Researcher: The target is a DUF1257 domain-containing protein: MTEPKFDLPPKAPPEVVAERDALADEVCRELARTGLPVHRGDLDDSAEKRPGARVHVTPFVDGGVYVNWTTNAELRDTALDLFAQGIDYADPPPVLRHYNSVLQHMRAALSEILASAGFEVTEPDRHGHGSMIQVKGFRP

The starting nanobody, numbered sequentially along the chain: QVQLVESGGGLVQPGRSLRLSCAASGYIYVLFTRAWYRQAPGKQRELVASIGMFGSTYYADSVKGRFTISRDNGKNTVYLQMNSLKPEDTAVYYCNVDENAYWGQGTQVTVSS

Structure prediction before any mutation:
Amino acid sequence: MTEPKFDLPPKAPPEVVAERDALADEVCRELARTGLPVHRGDLDDSAEKRPGARVHVTPFVDGGVYVNWTTNAELRDTALDLFAQGIDYADPPPVLRHYNSVLQHMRAALSEILASAGFEVTEPDRHGHGSMIQVKGFRP
Amino acid sequence: QVQLVESGGGLVQPGRSLRLSCAASGYIYVLFTRAWYRQAPGKQRELVASIGMFGSTYYADSVKGRFTISRDNGKNTVYLQMNSLKPEDTAVYYCNVDENAYWGQGTQVTVSS
């Protein structure tokens, strides 16, 4: 089926994106200072599979600076294999429950660590099934 | 790179059905929350439905009972079954991964007599 072409969501002004980029660098510096492995990632960084905190910027008007946790490839690839085979959502395999638990606990830890350092953080998915946090800025 | 490709939009009469699909490349993201948003002309983009890693779902009040989100993990694809369509459902529909981290290009749904 041929779809009509549509625009992506509106982009934020370049100066807003630059502010997000600077904020993302501050987040990386703080996470590194706490001893956590951390790196900048975005859509173009899809080949980078390093474990640790991944900090990335999106350019949309409703976008921002996002942080999530990336596990070692062994755990992730095992989880992906099982997920791709199909799972019973009511009773997922133990390794998938473990994988999700790691993501959720590390999200909570990153949120609290960044908040204690003076960053303003929120949960973008208020319905409780996201793996990301959003960093909105510094509190003066 | 992650690519999201929406399909299944079109022009339909009120009361009819459409099924939207969102195929994702970049296998790593199949585990994350997938969502459908929509944006009508002159309105803000709104969350329509989402589905989490273990199948938990959310629906906007305006679509509850009419729309169903589902996922096929083997195909890395998320669907939105839209029944009993109304003119108010007219919008560009976008799929999303990671709560605004990755977006598709959108597919137009027009409901008109």

Modeller: Every structure and effect on binding here comes from computation, not from experiment.

Researcher: The first candidate has Y27W in CDR1 and Y58N in CDR2. What do these tyrosines touch, and how does it fare?

Modeller: Y27 rests on target L80, and Y58 on target H127. The pair is disfavored by the calculation. No reliable pose emerges, so I can't trace that to either swap.

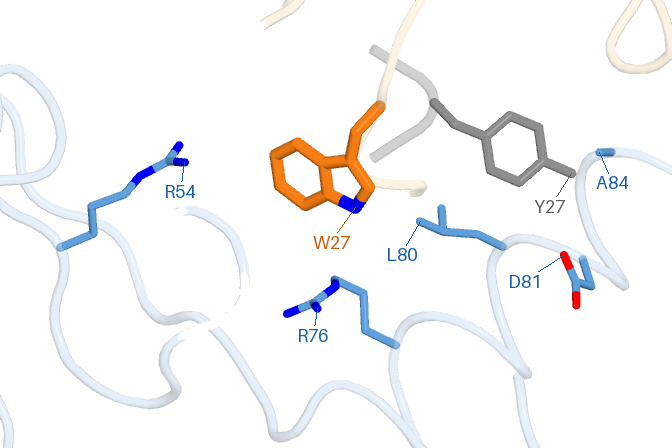
Y27W near target L80 and D81, with the old side chain gray, the new one orange and the target's residues blue. Each close-up shows one of several predicted models, with close polar atoms joined by dashes; the text counts only contacts that most of the models share.

Researcher: What about Y27N alone, replacing the ring against target L80?

Modeller: It is predicted to bind more tightly and becomes the baseline. N27 only grazes L80, but binder F32 gains target L43, F54 gains target F83, and D98 hydrogen-bonds to target S131. A smaller side chain may let the loops settle differently.

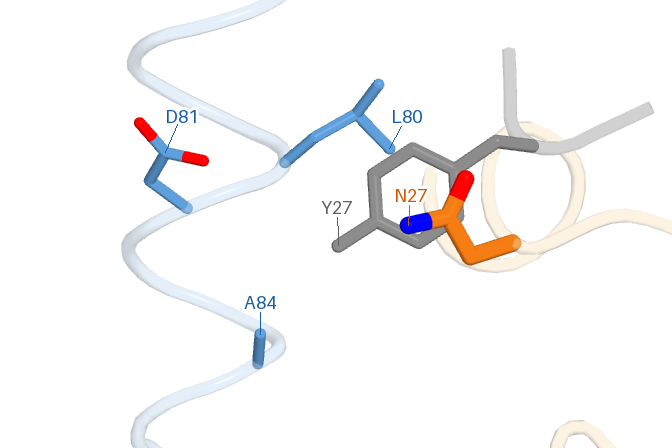
Y27N beside target L80, D81 and A84.

Researcher: Next is T57Y in CDR2, with N100H and Y102I in CDR3.

Modeller: T57 has no lasting contact. Binder N100 hydrogen-bonds to target Y66 and the D62 backbone, while Y102 lies against target D42 and L43, bonding to the L43 backbone. The calculation strongly disfavors this candidate. Its pose is uncertain, though losing CDR3 hydrogen bonds could contribute.

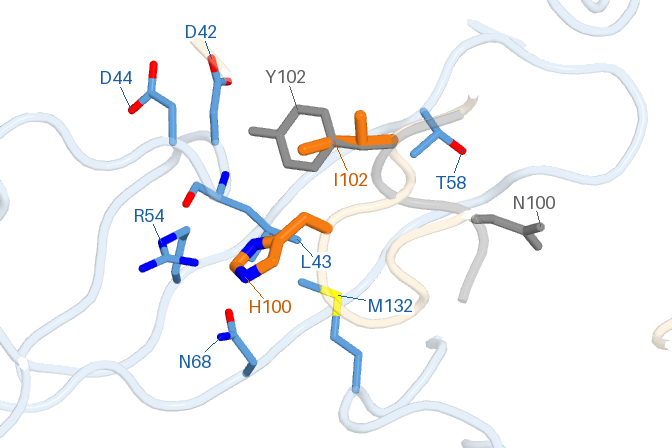
N100H and Y102I, laid onto the earlier pose, near target D42, L43, R54 and T58.

Researcher: And Y58L, exchanging the ring on target H127 for a leucine?

Modeller: Predicted binding is weaker. L58 meets target H129 instead, and the hydrogen bonds to target S131 and Y66 disappear. A flat ring probably suits the face of H127 better than a branched chain.

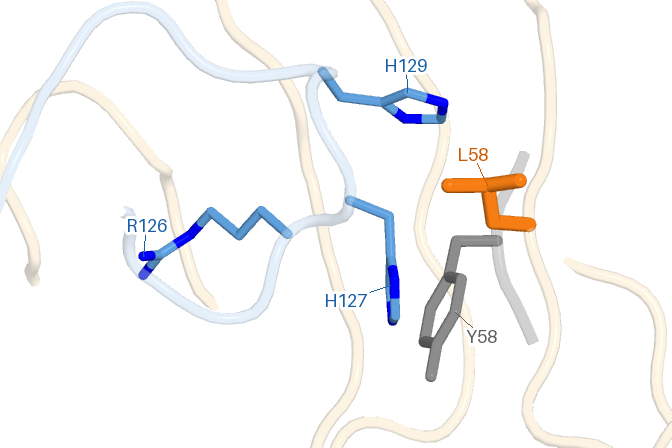
Y58L with target R126, H127 and H129.

Researcher: Suppose F32I in CDR1 joins E99K and Y102I in CDR3.

Modeller: F32 and Y102 both touch target L43, and E99 brushes target Y66. This combination is disfavored. I32 leaves L43, I102 keeps it without the hydrogen bond, and K99 only skims target P124. Contacts shift across CDR1, but no swap can be singled out.

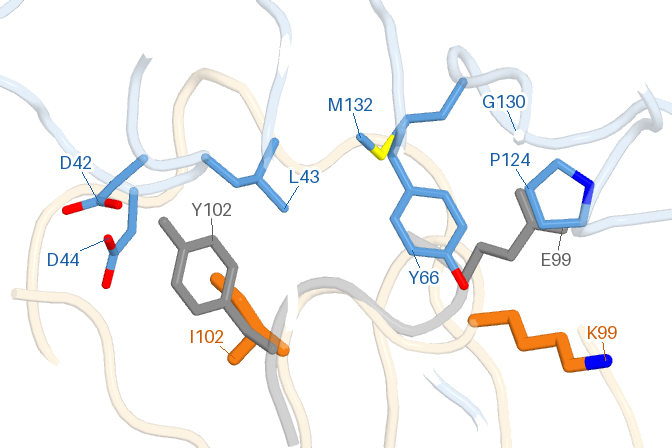
E99K and Y102I among target L43, Y66 and P124.

Researcher: How about T57H, Y58Q and N100L?

Modeller: T57 is essentially free, Y58 sits on target H127, and binder N100 bonds to target D62 and Y66. The candidate is predicted to bind much more weakly, with no dependable pose. Leucine cannot make asparagine's side-chain hydrogen bonds, but the ring at 58 is gone too.

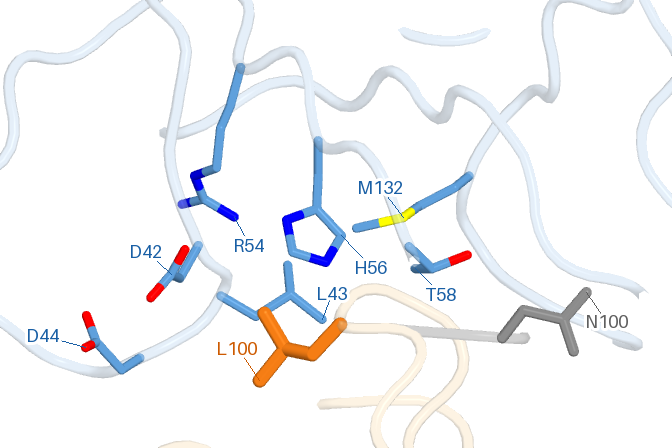
N100L, laid onto the earlier pose, near target R54, H56 and T58.

Researcher: Now N27T, S50Y in CDR2, and Y102M.

Modeller: N27 grazes target L80, S50 grazes target H127 and H129, and Y102 holds target D42 and L43. The calculation disfavors these swaps. T27 remains peripheral and Y50 leans on H129. M102 keeps L43 but loses the hydrogen bond, and binder F32 leaves L43, so a looser grip there may matter.

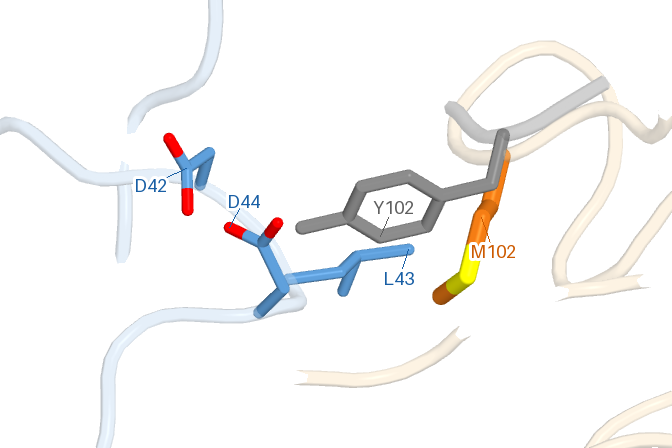
Y102M beside target D42, L43 and D44.

Researcher: What does Y58T do in place of the tyrosine on target H127?

Modeller: It is predicted to bind more weakly. T58 finds no stable partner, probably being too short. Since threonine also has a hydroxyl, the tyrosine's ring and reach seem to be what count.

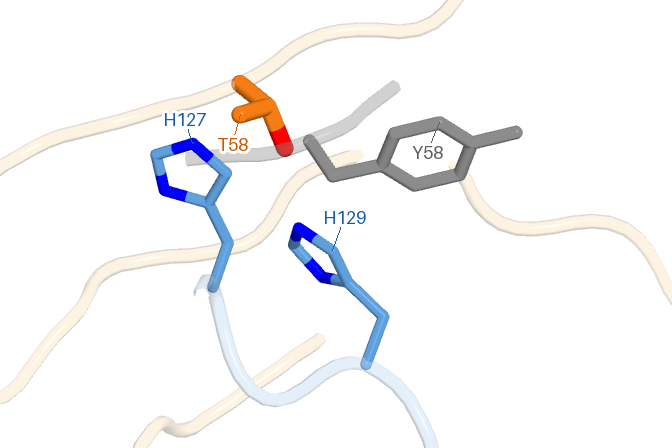
Y58T with target H127 and H129.

Researcher: Take T33L, F54I and V97M, one in each CDR.

Modeller: T33 skims target G130, and V97 target L43. F54 nestles among target F83, P92, L96, R97 and N100. Predicted binding is far weaker, and the pose is unresolved. Isoleucine branches close to the backbone and may fill that site poorly, though the other swaps could be responsible.

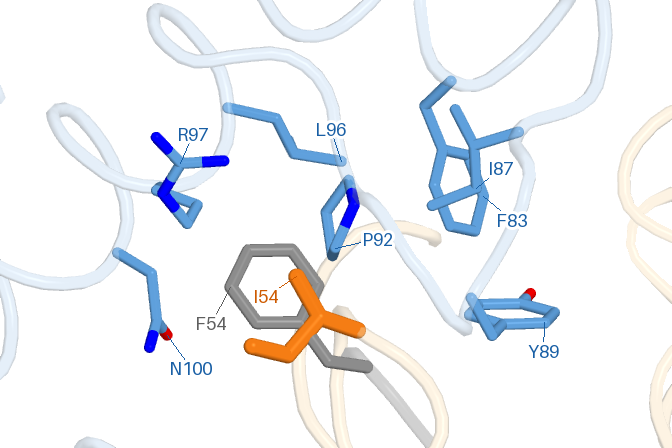
F54I among target F83, P92, L96, R97 and N100.

Researcher: And F32L alone, where the phenylalanine meets target L43?

Modeller: That is disfavored. L32 moves to target Y99 and the pose shifts, separating binder I28 from target R76 and F54 from target F83. The ring may help set the binder's orientation.

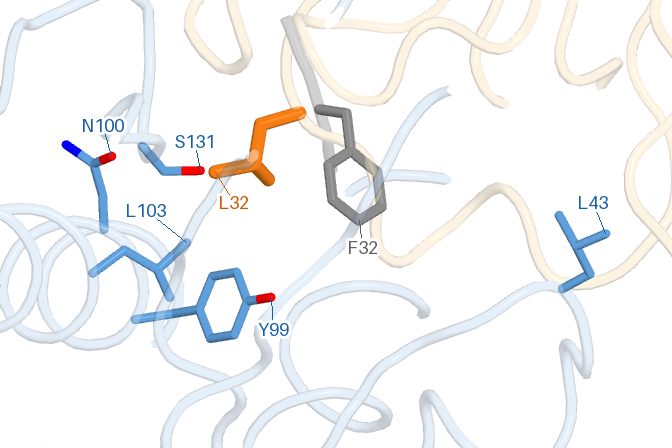
F32L with target L43, Y99 and L103.

Researcher: What happens with N27R and F54M?

Modeller: N27 hardly reaches target L80, while F54 occupies the site around target F83 and P92. The calculation favors the pair, making it the baseline. R27 lies along L80 and forms a salt bridge with target D81; M54 retains target F83, P92 and N100. Binder Y29 also gains a hydrogen bond to target D44. Arginine's long stem and charged tip suit a leucine beside an aspartate, but the swaps share the credit.

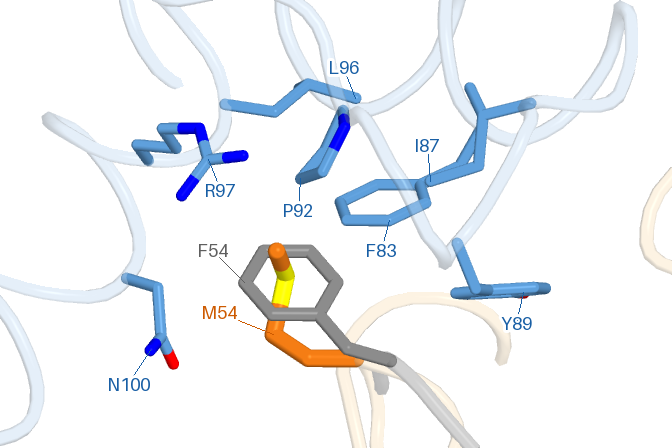
F54M among target F83, P92, L96 and N100.

Researcher: Consider L31Y in CDR1 with Y58G.

Modeller: L31 fits among target R76, A79, L80, F83 and Y99, and Y58 covers target H127. This candidate is heavily disfavored. The pose moves, Y31 keeps only Y99, and G58 scarcely meets the histidines. Tyrosine may be too bulky for the leucine's niche, compounding the lost ring at 58.

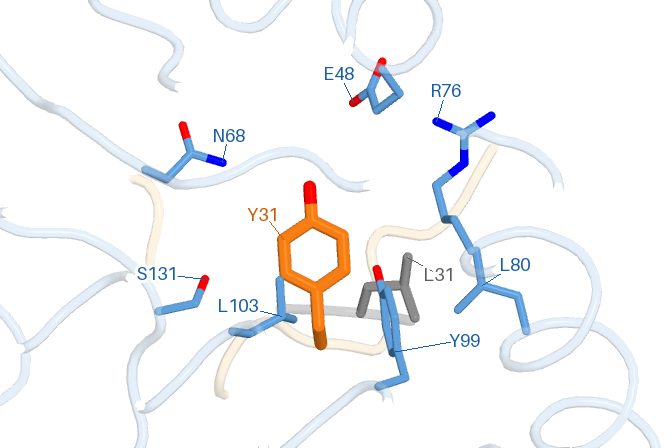
L31Y near target R76, L80 and Y99.

Researcher: How do F32D, S50L and Y58L fare together?

Modeller: F32 touches target L43, S50 hydrogen-bonds to target H129, and Y58 rests on target H127. Much weaker binding is predicted. D32 and L58 lose steady contact, and L50 touches H129 without bonding. A carboxylate is a poor partner for leucine, although every swap here gives something up.

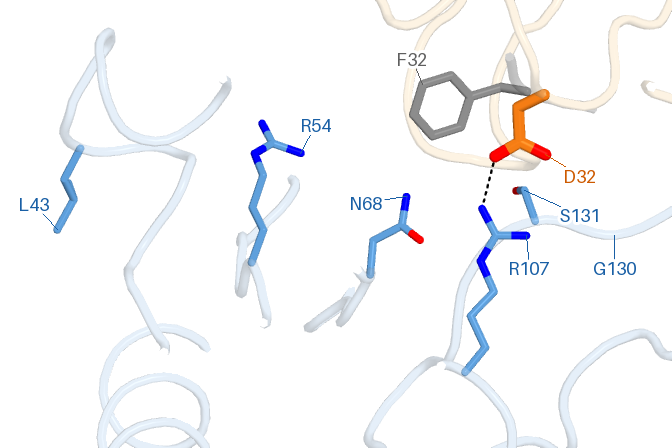
F32D near target L43, R54 and N68.

Researcher: Then M54L, with A101L in CDR3?

Modeller: M54 contacts target F83, P92 and N100; A101 lightly touches target H56, T58 and F60. The pair is predicted to bind more weakly. L101 gains packing against target L43, H56 and T58, but L54 loses F83, and hydrogen bonds to the target's F83 and A84 backbone vanish. Those losses may outweigh the gain.

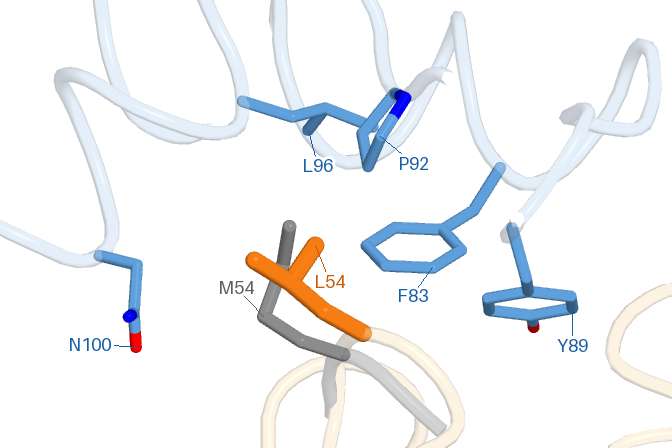
M54L with target F83, P92 and N100.

Researcher: What of R27Y and I28T in CDR1, plus M53L in CDR2?

Modeller: R27 engages target L80 and D81, I28 lies against target R76, and M53 spans target F83, Y99 and N100. The calculation disfavors the set. Y27 keeps L80 without the salt bridge, T28 leaves R76, and L53 loses N100. Lost charge and reach are plausible causes.

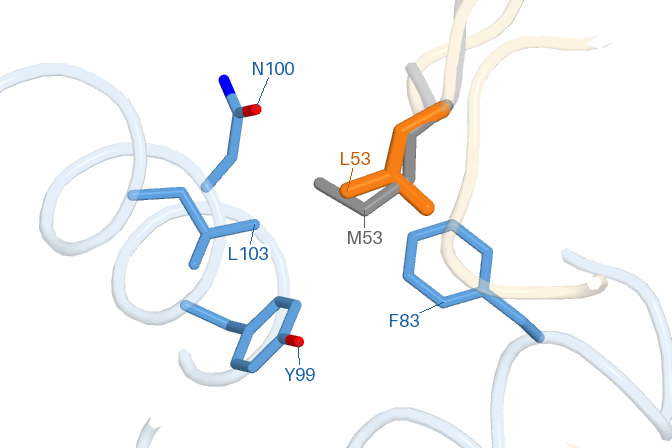
M53L with target F83, Y99 and N100.

Researcher: Another candidate combines F32L with S56D and Y58S in CDR2.

Modeller: F32 meets target L43, S56 bonds to target H129, and Y58 meets target H127. Predicted binding weakens. D56 and S58 hydrogen-bond to H129 and H127 respectively, but L32 loses contact, and the bonds to target D44 go. The polar contacts apparently don't make up for the missing rings.

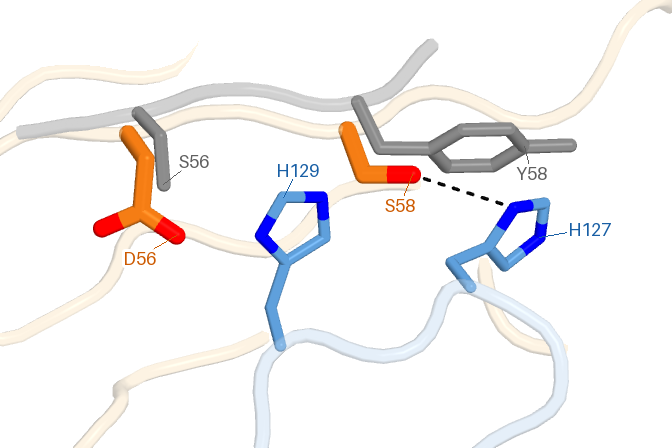
Y58S and S56D with target H127 and H129.

Researcher: And G52K in CDR2 with Y102E?

Modeller: G52 is just within reach of target H129, and Y102 touches target L43 and bonds to its backbone. Predicted binding is about unchanged, and the baseline stays. K52 hydrogen-bonds to the target's R126 backbone, while E102 has no steady partner. Gain and loss may cancel.

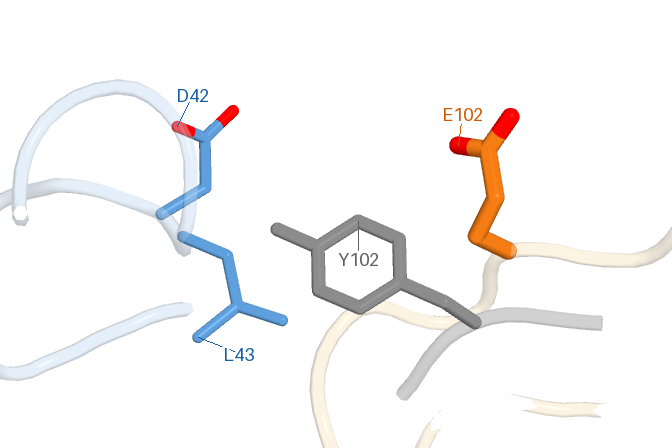
Y102E near target D42 and L43.

Researcher: What about D98E, N100G and A101I, all in CDR3?

Modeller: D98 rests on target M132, binder N100 contacts target D62 and Y66, and A101 skims target H56, T58 and F60. The calculation favors this candidate, which becomes the baseline. The pose shifts. E98 keeps M132, forms a salt bridge with target R54 and hydrogen-bonds to target N68, despite the like charge of target E48 nearby. I101 settles against target H56, Y66 and M132, while G100 makes little contact. Glycine may free the loop so that its longer neighbors reach the target's strands, but no swap is isolated.

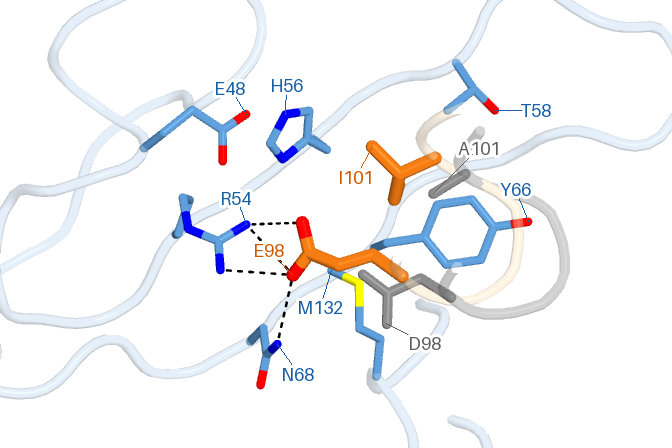
D98E and A101I among target E48, R54, H56, Y66, N68 and M132.

Researcher: Which design is best overall?

Modeller: That one, carrying Y27R, F54M, D98E, N100G and A101I. It is predicted to bind far more tightly than the start, with a confidently modelled interface: QVQLVESGGGLVQPGRSLRLSCAASGRIYVLFTRAWYRQAPGKQRELVASIGMMGSTYYADSVKGRFTISRDNGKNTVYLQMNSLKPEDTAVYYCNVEEGIYWGQGTQVTVSS

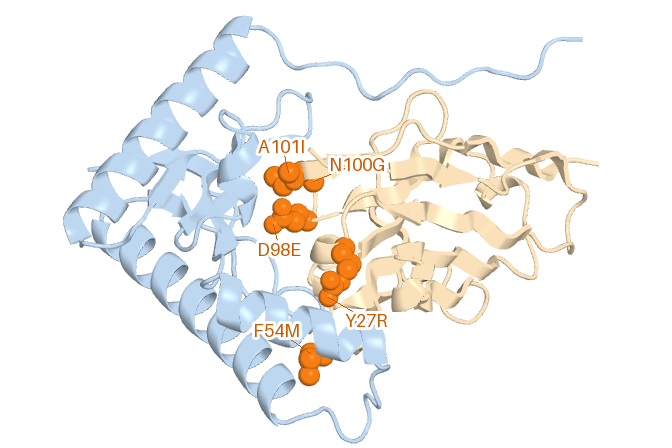
The final complex, with the target pale blue, the binder pale orange and side chains that differ from the start as orange spheres.

Researcher: So what does this target want from a binder?

Modeller: The predictions favor hydrophobic side chains along the target surface around L80, F83, L96 and Y99, supplied by binder L31 and the flexible M53 and M54. Position 27 does better with asparagine than tyrosine, and arginine is favored alongside M54, although its salt bridge is not a firm feature of the final pose.

At the target's H127 to H129 loop, they favor an aromatic ring at binder 58, with small hydrogen-bonding serines at 50 and 56. Against the target's strands, they favor acidic E98, tiny G100 and hydrophobic I101 as a set. The framework contributes too, with binder V92, Y94 and Q108 meeting the target's F6 to P9 stretch.

The clearest things to avoid are replacing Y58 or F32 with smaller side chains, since single swaps at both weaken predicted binding. Bulk at 31, branched chains at 53 or 54, and histidine or leucine at 100 also look unfavorable, but that evidence comes only from combined swaps.